Biochemist: The target is a putative two-component system response regulator from Gammaproteobacteria, possibly a single domain: MARRPKQAQPPLLELGALRIDQRAHRALAHGQVIPLTPREFALLSLLARHRGRVFTRNEILERTAGSDSESSERSVEALVFGLRRKLAAASLDGLVQTRRGIGYLIP

The starting design is a 64-residue minibinder: SNMTAKEAEKAFYDLLEELGISAEDFFDRIENGEIPYDPSKLDPDDPDPLYQLKYLAQKILEGQ

Backbone model:
Amino acid sequence: MARRPKQAQPPLLELGALRIDQRAHRALAHGQVIPLTPREFALLSLLARHRGRVFTRNEILERTAGSDSESSERSVEALVFGLRRKLAAASLDGLVQTRRGIGYLIP
Amino acid sequence: SNMTAKEAEKAFYDLLEELGISAEDFFDRIENGEIPYDPSKLDPDDPDPLYQLKYLAQKILEGQ
Repeated sequence: MARRPKQAQPPLLELGALRIDQRAHRALAHGQVIPLTPREFALLSLLARHRGRVFTRNEILERTAGSDSESSERSVEALVFGLRRKLAAASLDGLVQTRRGIGYLIP
Repeated sequence: SNMTAKEAEKAFYDLLEELGISAEDFFDRIENGEIPYDPSKLDPDDPDPLYQLKYLAQKILEGQ
């Protein structure tokens, strides 16, 4: 039996200068669209919806993945790096944090 | 010459293992400026052993 979702998540997430429009699949920094790939947007949305929760490499792969898990497990570091570079270019340095040996979060 | 993102990913992690560097450490060093990274300026003839890692990382990123 399917559960009714919790009280509706806001379609727009705001974290300081960052705004995430989950309906439009867009992220904005200081009012400017950040040119994220679909996987980068999925990662950003995941971490931003669950602030303070550390997501492991495997959890990130499952929540942002396409199909092939063996190759994809190694690409998480590159995915995080790509996202971080785009956030830094939008003056959002340090938003995504690493917990070494565990995973990644937005605090 | 038409390396796929999956092939680049395998080669990247194999090379990191060969060099004794973790992917996390490699990207941290780029972010803190210790390793220069500019995908528009990659020189395939550069003798720096880290240039293969940068090239492979760029191929992985292009496949995201």

Where do they meet?

Structural biologist: Around the target helix bearing E77, A78, F81 and R84, the preceding loop with S75, and the strands and loop from T98 to Y104. The structures, and every verdict on whether binding rises, falls or holds, are computed rather than measured.

Biochemist: Binder E31, in helix 2, touches target F81 and forms a salt bridge with R84. Could E to Q at position 31 boost affinity?

Structural biologist: No, predicted binding stays about level. Glutamine only grazes target R84, so that salt bridge seems dispensable. The start remains our working design, the best so far, on which each step builds.

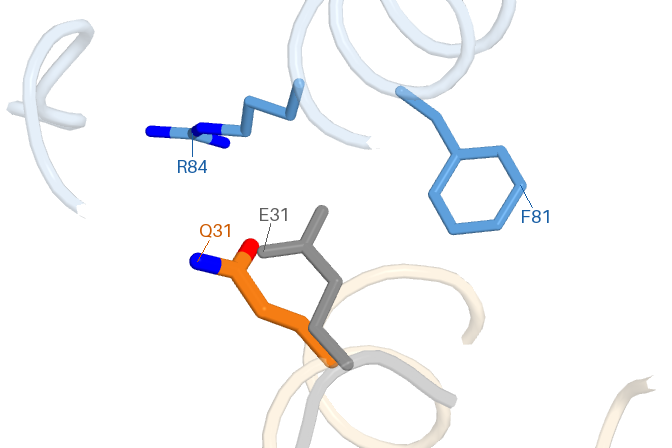
E to Q at position 31 beside target F81 and R84, with the old side chain gray, the new one orange and target residues blue. Throughout, dashed lines are the polar contacts of just the one model drawn; the text goes by what most predictions agree on, which may be fewer bonds.

Biochemist: Binder I30 rests against target F81. How does I to F at position 30 affect the bound state?

Structural biologist: The prediction is that it is destabilised, so isoleucine stays. No reliable pose emerges; perhaps the ring is too bulky.

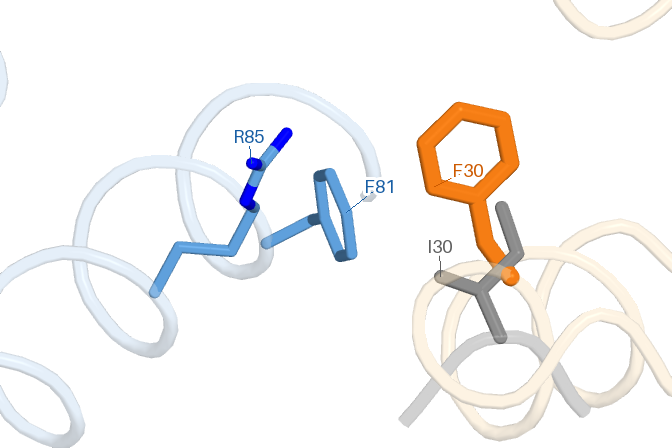
I to F at position 30, with target F81 and R85.

Biochemist: At that same contact, does I to L at position 30 help or hurt?

Structural biologist: Neither, as modelled. Leucine also meets target F81, presumably because it matches isoleucine in size and hydrophobicity. We keep isoleucine.

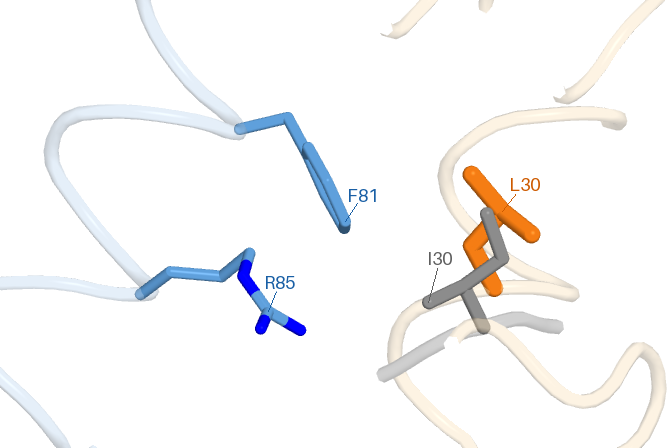
I to L at position 30, with target F81 and R85.

Biochemist: Binder F27, also in helix 2, lies against target E77, A78 and F81. Could F to Y at position 27 strengthen binding?

Structural biologist: No, expected binding holds level, and phenylalanine stays. Tyrosine keeps those partners, although binder A23 loses target E77. The shared ring probably does the work.

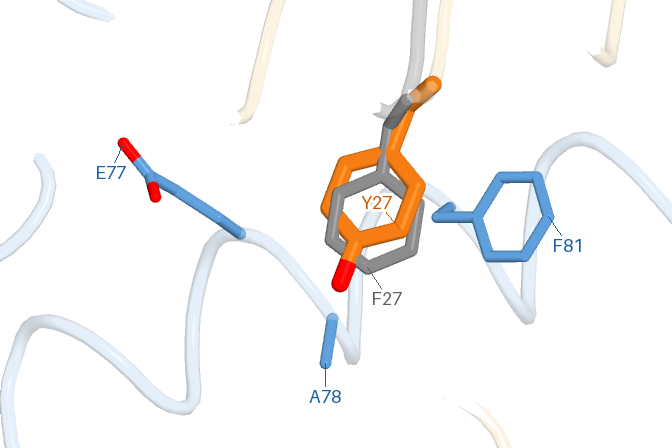
F to Y at position 27, with target E77, A78 and F81.

Biochemist: Take L to Y at position 56 with Q to N at position 64. Binder L56, in helix 3, has no lasting target contact, while the terminal Q64 brushes target T37, R39, S75, A78 and L79. What happens to the complex?

Structural biologist: It is predicted to be stabilised, and both enter the working design. Y56 stays off the target, but N64 hydrogen-bonds to target R39 and, through its backbone, T37. That may anchor the tail, though neither replacement is isolated.

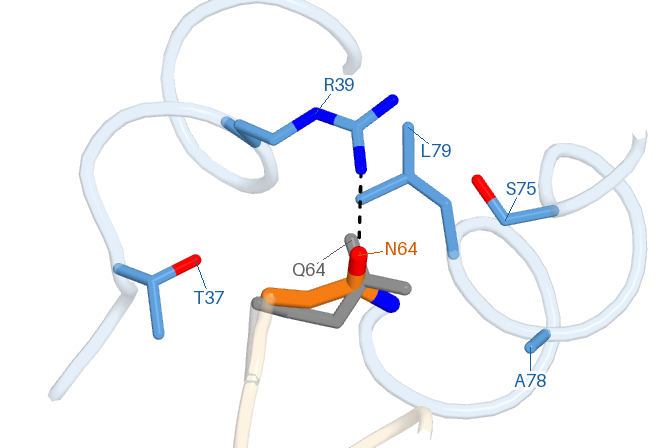
Q to N at position 64, with target T37, R39, S75, A78 and L79.

Biochemist: Binder D28, in helix 2, forms a salt bridge with target R100. Does D to E at position 28 help or hurt?

Structural biologist: Neither, computationally, so aspartate stays. The bridge survives, probably because the flexible arginine accommodates a longer acid.

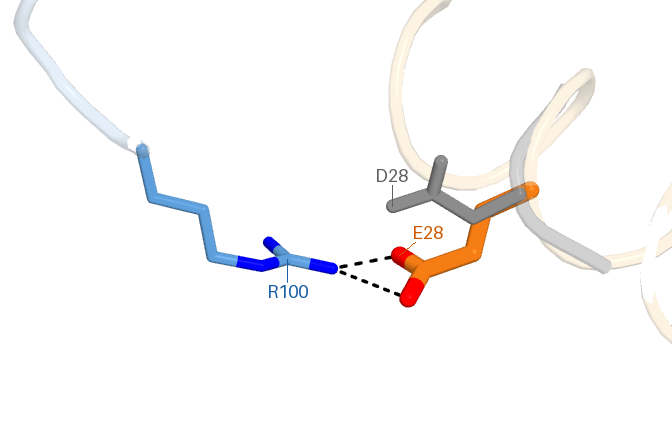
D to E at position 28, with target R100.

Biochemist: Binder E9, in helix 1, hydrogen-bonds to target S75 and lies against the similarly charged E73. Could E to T at position 9 raise affinity?

Structural biologist: Yes, predicted binding improves, and we adopt it. Threonine touches target E73 and R74 and hydrogen-bonds to the E73 backbone. Binder K6, I60 and N64 gain contacts with target E73, S75 and L79 respectively, though N64 loses its bond to R39. Relief of charge repulsion is a plausible cause.

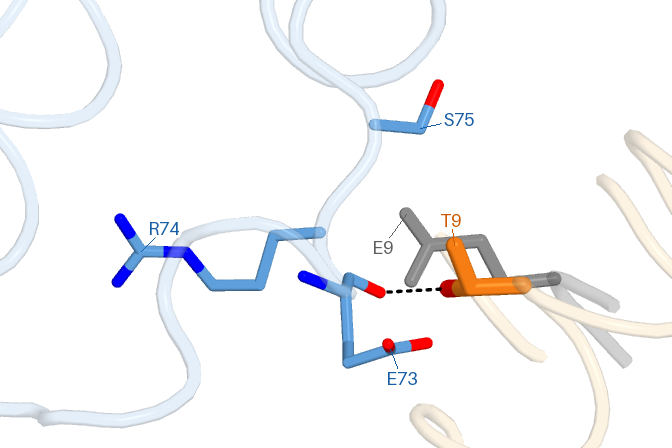
E to T at position 9, with target E73, R74 and S75.

Biochemist: Back to binder I30, against target F81. How would you characterise the impact of I to V at position 30?

Structural biologist: The modelled complex is destabilised, so isoleucine stays. Valine still reaches target F81, and binder N64 picks up target R39, so the contacts don't explain it. Given phenylalanine and leucine, I infer that a medium-sized aliphatic chain fits best.

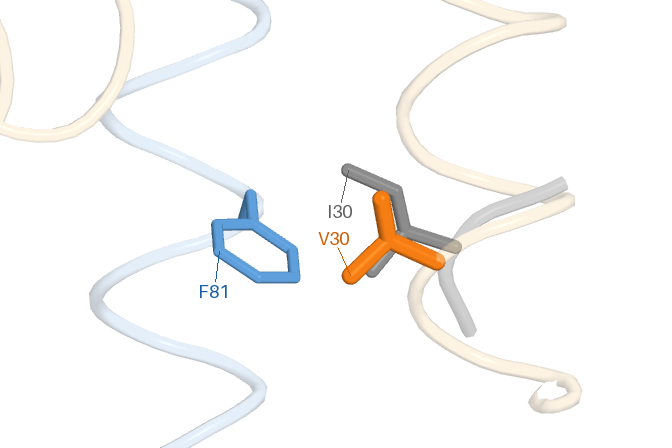
I to V at position 30, with target F81.

Biochemist: Binder E24, in helix 2, skims target E77, T98, R100 and Y104, and E31 now touches just F81. Does E to M at position 24 with E to Y at position 31 help or hurt?

Structural biologist: It helps in the prediction, and both carry forward. Methionine settles against target T98, R100, G103 and Y104, and tyrosine against F81 and R84. Binder D28 switches its salt bridge from target R100 to R84 and hydrogen-bonds to T98, while binder T9 and Y37 lose packing on target E73 and F81. The new side chains probably cover nonpolar surface better than acids, but I can't divide the credit.

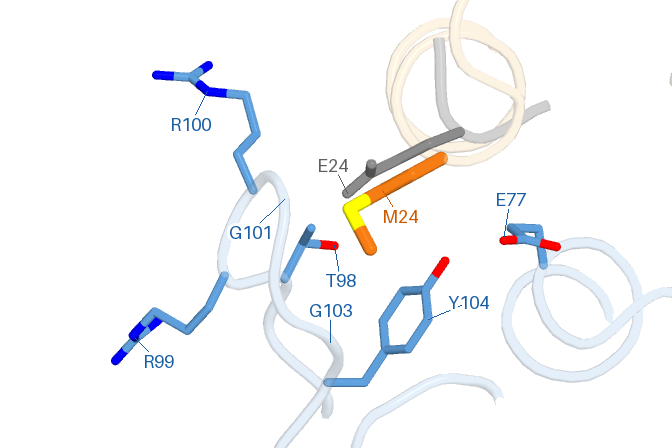
E to M at position 24, with target residues including T98, R100, G103 and Y104.

Biochemist: Binder Y13, in helix 1, hydrogen-bonds to target S75 and E77, and F27 covers E77, A78 and F81. Could Y to N at position 13 with F to I at position 27 boost binding?

Structural biologist: No, predicted binding drops sharply, and both are discarded. There is no trustworthy pose to read contacts from. Removing both rings may strip away central packing.

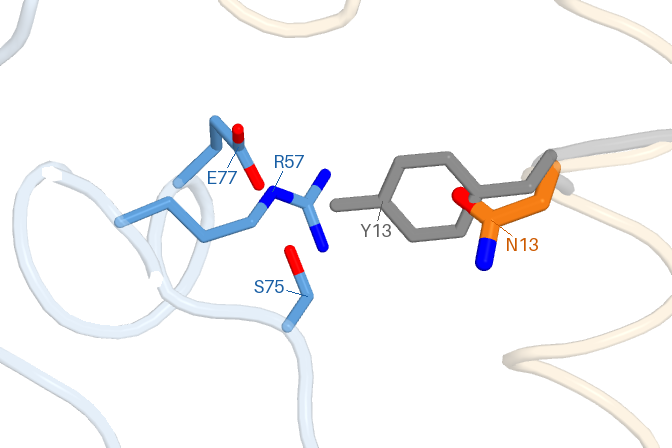
Y to N at position 13, laid onto the earlier design's pose, with target R57, S75 and E77.

Biochemist: Binder Y31 lies on target F81 and R84, while N64 now only brushes target T37, R39, R74, A78 and L79. What do Y to E at position 31 and N to Q at position 64 do to the bound state?

Structural biologist: They greatly destabilise it in the model, so neither stays. Glutamate keeps both partners and forms a salt bridge with target R84, glutamine makes only glancing contacts, and binder Y37 regains target F81. A salt bridge may be a poor substitute for the ring, although the tail could contribute.

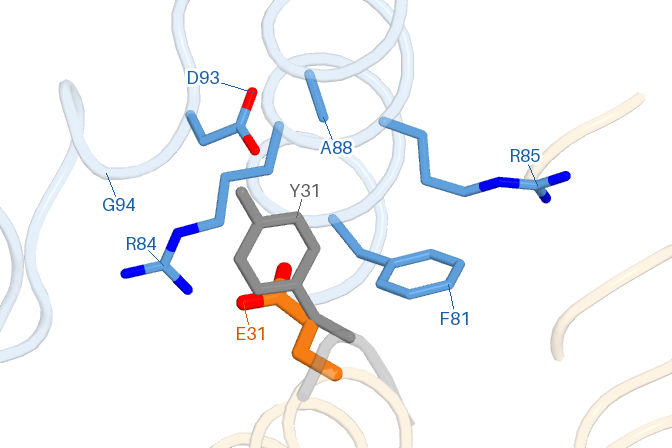
Y to E at position 31, with target residues including F81 and R84.

Biochemist: Binder L61, in helix 3, shares target A78 and F81 with F27. Does F to Y at position 27 with L to I at position 61 help or hurt?

Structural biologist: It is predicted to hurt, and we drop both. Tyrosine keeps the ring's contacts, but isoleucine loses target A78. Binder K6 also loses target E73, and Y13 trades its bond to target S75 for one to the R74 backbone. Since tyrosine was tolerated earlier, I suspect isoleucine's branching, without proof.

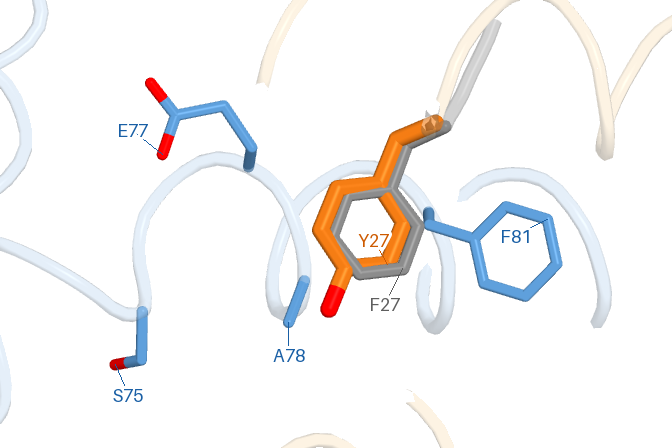
F to Y at position 27, with target S75, E77, A78 and F81.

Biochemist: Binder M24 contacts target T98, R100, G103 and Y104, and F27 covers E77, A78 and F81. Could M to P at position 24 with F to M at position 27 improve affinity?

Structural biologist: No, expected binding falls steeply, so neither is kept. Proline touches only target E77, and M27 misses A78. Abandoning the strand surface and losing the ring could both cost packing.

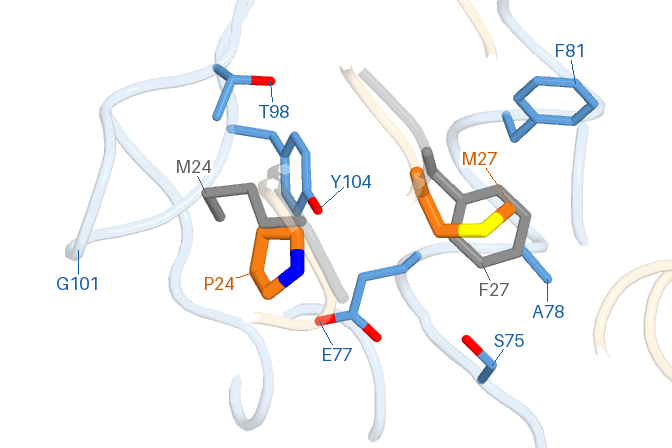
M to P at position 24 and F to M at position 27, with target residues including E77, A78, F81, T98 and Y104.

Biochemist: With binder D28 now engaging target R84 and T98, how does D to E at position 28 affect the complex?

Structural biologist: Its computed stability is about the same, and aspartate stays. Glutamate preserves the salt bridge and hydrogen bond, suggesting that either length serves.

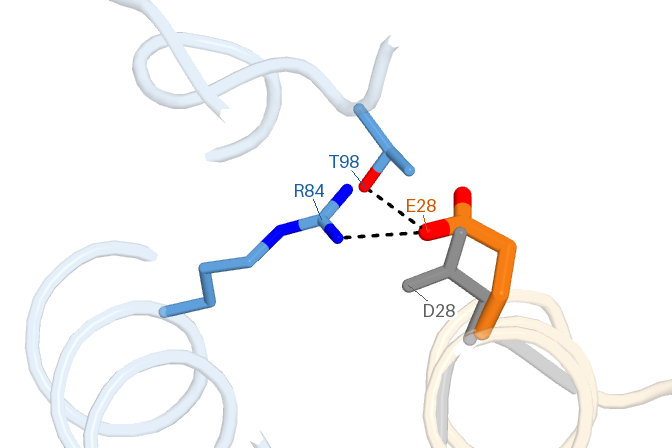
D to E at position 28, with target R84 and T98.

Biochemist: Binder Y13 bonds to target S75 and E77, while I60, in helix 3, grazes S75 and A78. Does Y to D at position 13 with I to T at position 60 help or hurt?

Structural biologist: It hurts, by prediction, so both are dropped. Threonine rests on target A78, but aspartate makes no lasting contact. It is probably too short, and its charge may be unwelcome near target E77, though its effect isn't isolated.

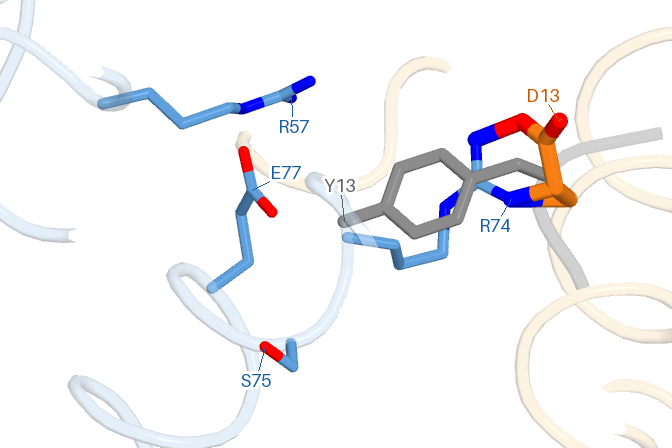
Y to D at position 13, with target R57, R74, S75 and E77.

Biochemist: Binder Y37, in a loop, lightly touches target R85. Could Y to E at position 37 strengthen binding?

Structural biologist: No, modelled binding weakens, and tyrosine stays. Glutamate merely skims target F81 and forms no salt bridge with R85. The ring may shield the interface edge or support the loop; the contacts don't say.

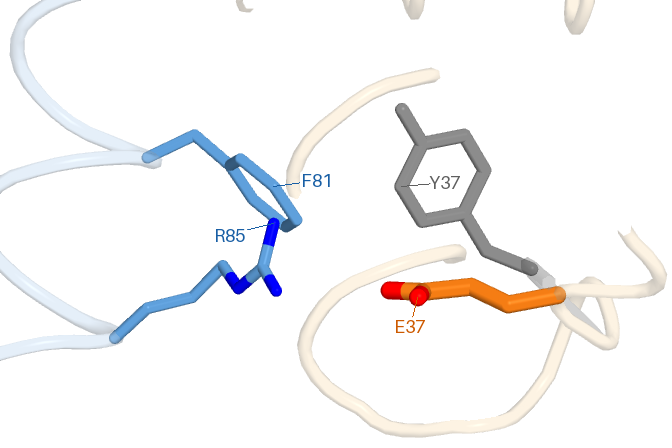
Y to E at position 37, with target F81 and R85.

Biochemist: Binder I35, in that loop, has no persistent target contact. How would you characterise I to L at position 35?

Structural biologist: The predicted bound state is about as stable, so isoleucine remains. Leucine also stays clear of the target, and the shifts in polar contacts elsewhere apparently balance out.

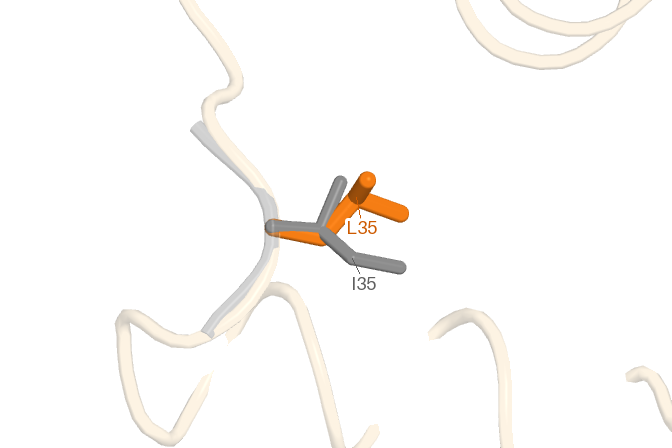
I to L at position 35, with no target residue close enough to draw.

Biochemist: Binder Y31 covers target F81 and R84, and I60 grazes S75 and A78. Does Y to W at position 31 with I to S at position 60 help or hurt?

Structural biologist: It hurts badly in the prediction, and neither is retained. Tryptophan extends to target R85 and A88, serine still grazes the same partners, and binder R29 comes near the like-charged target R100. Repulsion, excess bulk or lost hydrophobic support at 60 could each outweigh the wider contact.

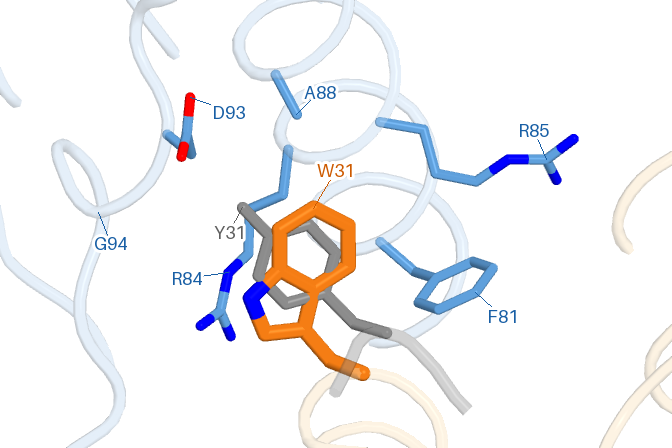
Y to W at position 31, with target residues including F81, R84, R85 and A88.

Biochemist: Binder A23, just before helix 2, touches target E77, while Y51, in helix 3, has no stable target contact. Could A to K at position 23 with Y to H at position 51 boost affinity?

Structural biologist: Yes, predicted binding improves, and both are adopted. Histidine stays off the target, and lysine sits near target R57, a like charge, so their own contacts don't explain it. Repacking might: binder Y13 now also packs against target E77, and M24 trades target T98 and R100 for G101 and I102.

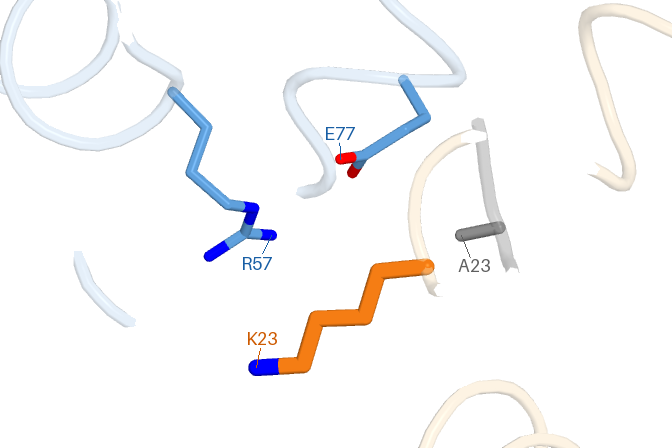
A to K at position 23, with target R57 and E77.

Biochemist: Which design comes out best overall?

Structural biologist: This one, with a confidently modelled interface and far better predicted binding than the start: SNMTAKEATKAFYDLLEELGISKMDFFDRIYNGEIPYDPSKLDPDDPDPLHQLKYYAQKILEGN

It carries T9, K23, M24, Y31, H51, Y56 and N64.

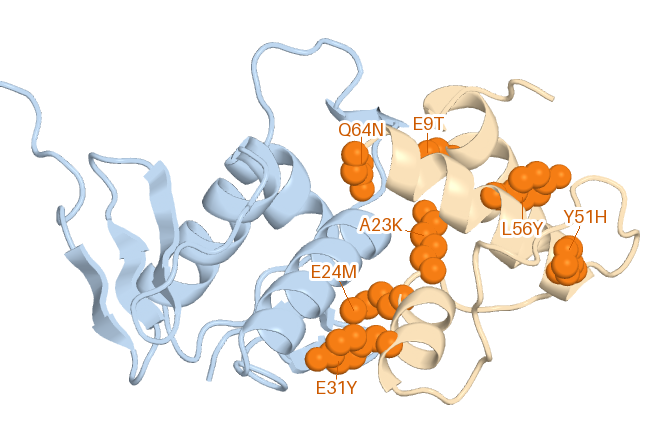
The whole final complex, target pale blue and binder pale orange, with side chains that differ from the start as orange spheres.

Biochemist: So what does this target want from a binder?

Structural biologist: The predictions favor hydrophobic cover over target A78 and F81, supplied by the binder's phenylalanine or tyrosine at 27, isoleucine or leucine at 30, tyrosine at 31 and leucine at 61. They also favor methionine at 24 against target G101 to Y104, and tyrosine at 13 bonding to target S75 and E77. The support for 13, 24, 31 and 61 comes from paired replacements.

Around that core, they favor either acid at 28 for target R84 and T98, threonine over glutamate at 9 near target E73, and tyrosine over glutamate at 37. Binder K6 and D25 add modelled salt bridges to target E73 and R100, though neither was varied.

They disfavor valine or phenylalanine at 30, and combinations that remove the rings at 13, 27 or 31, put tryptophan at 31, or place a small polar residue at 60. An extra salt bridge or a wider contact does not by itself mean better predicted binding.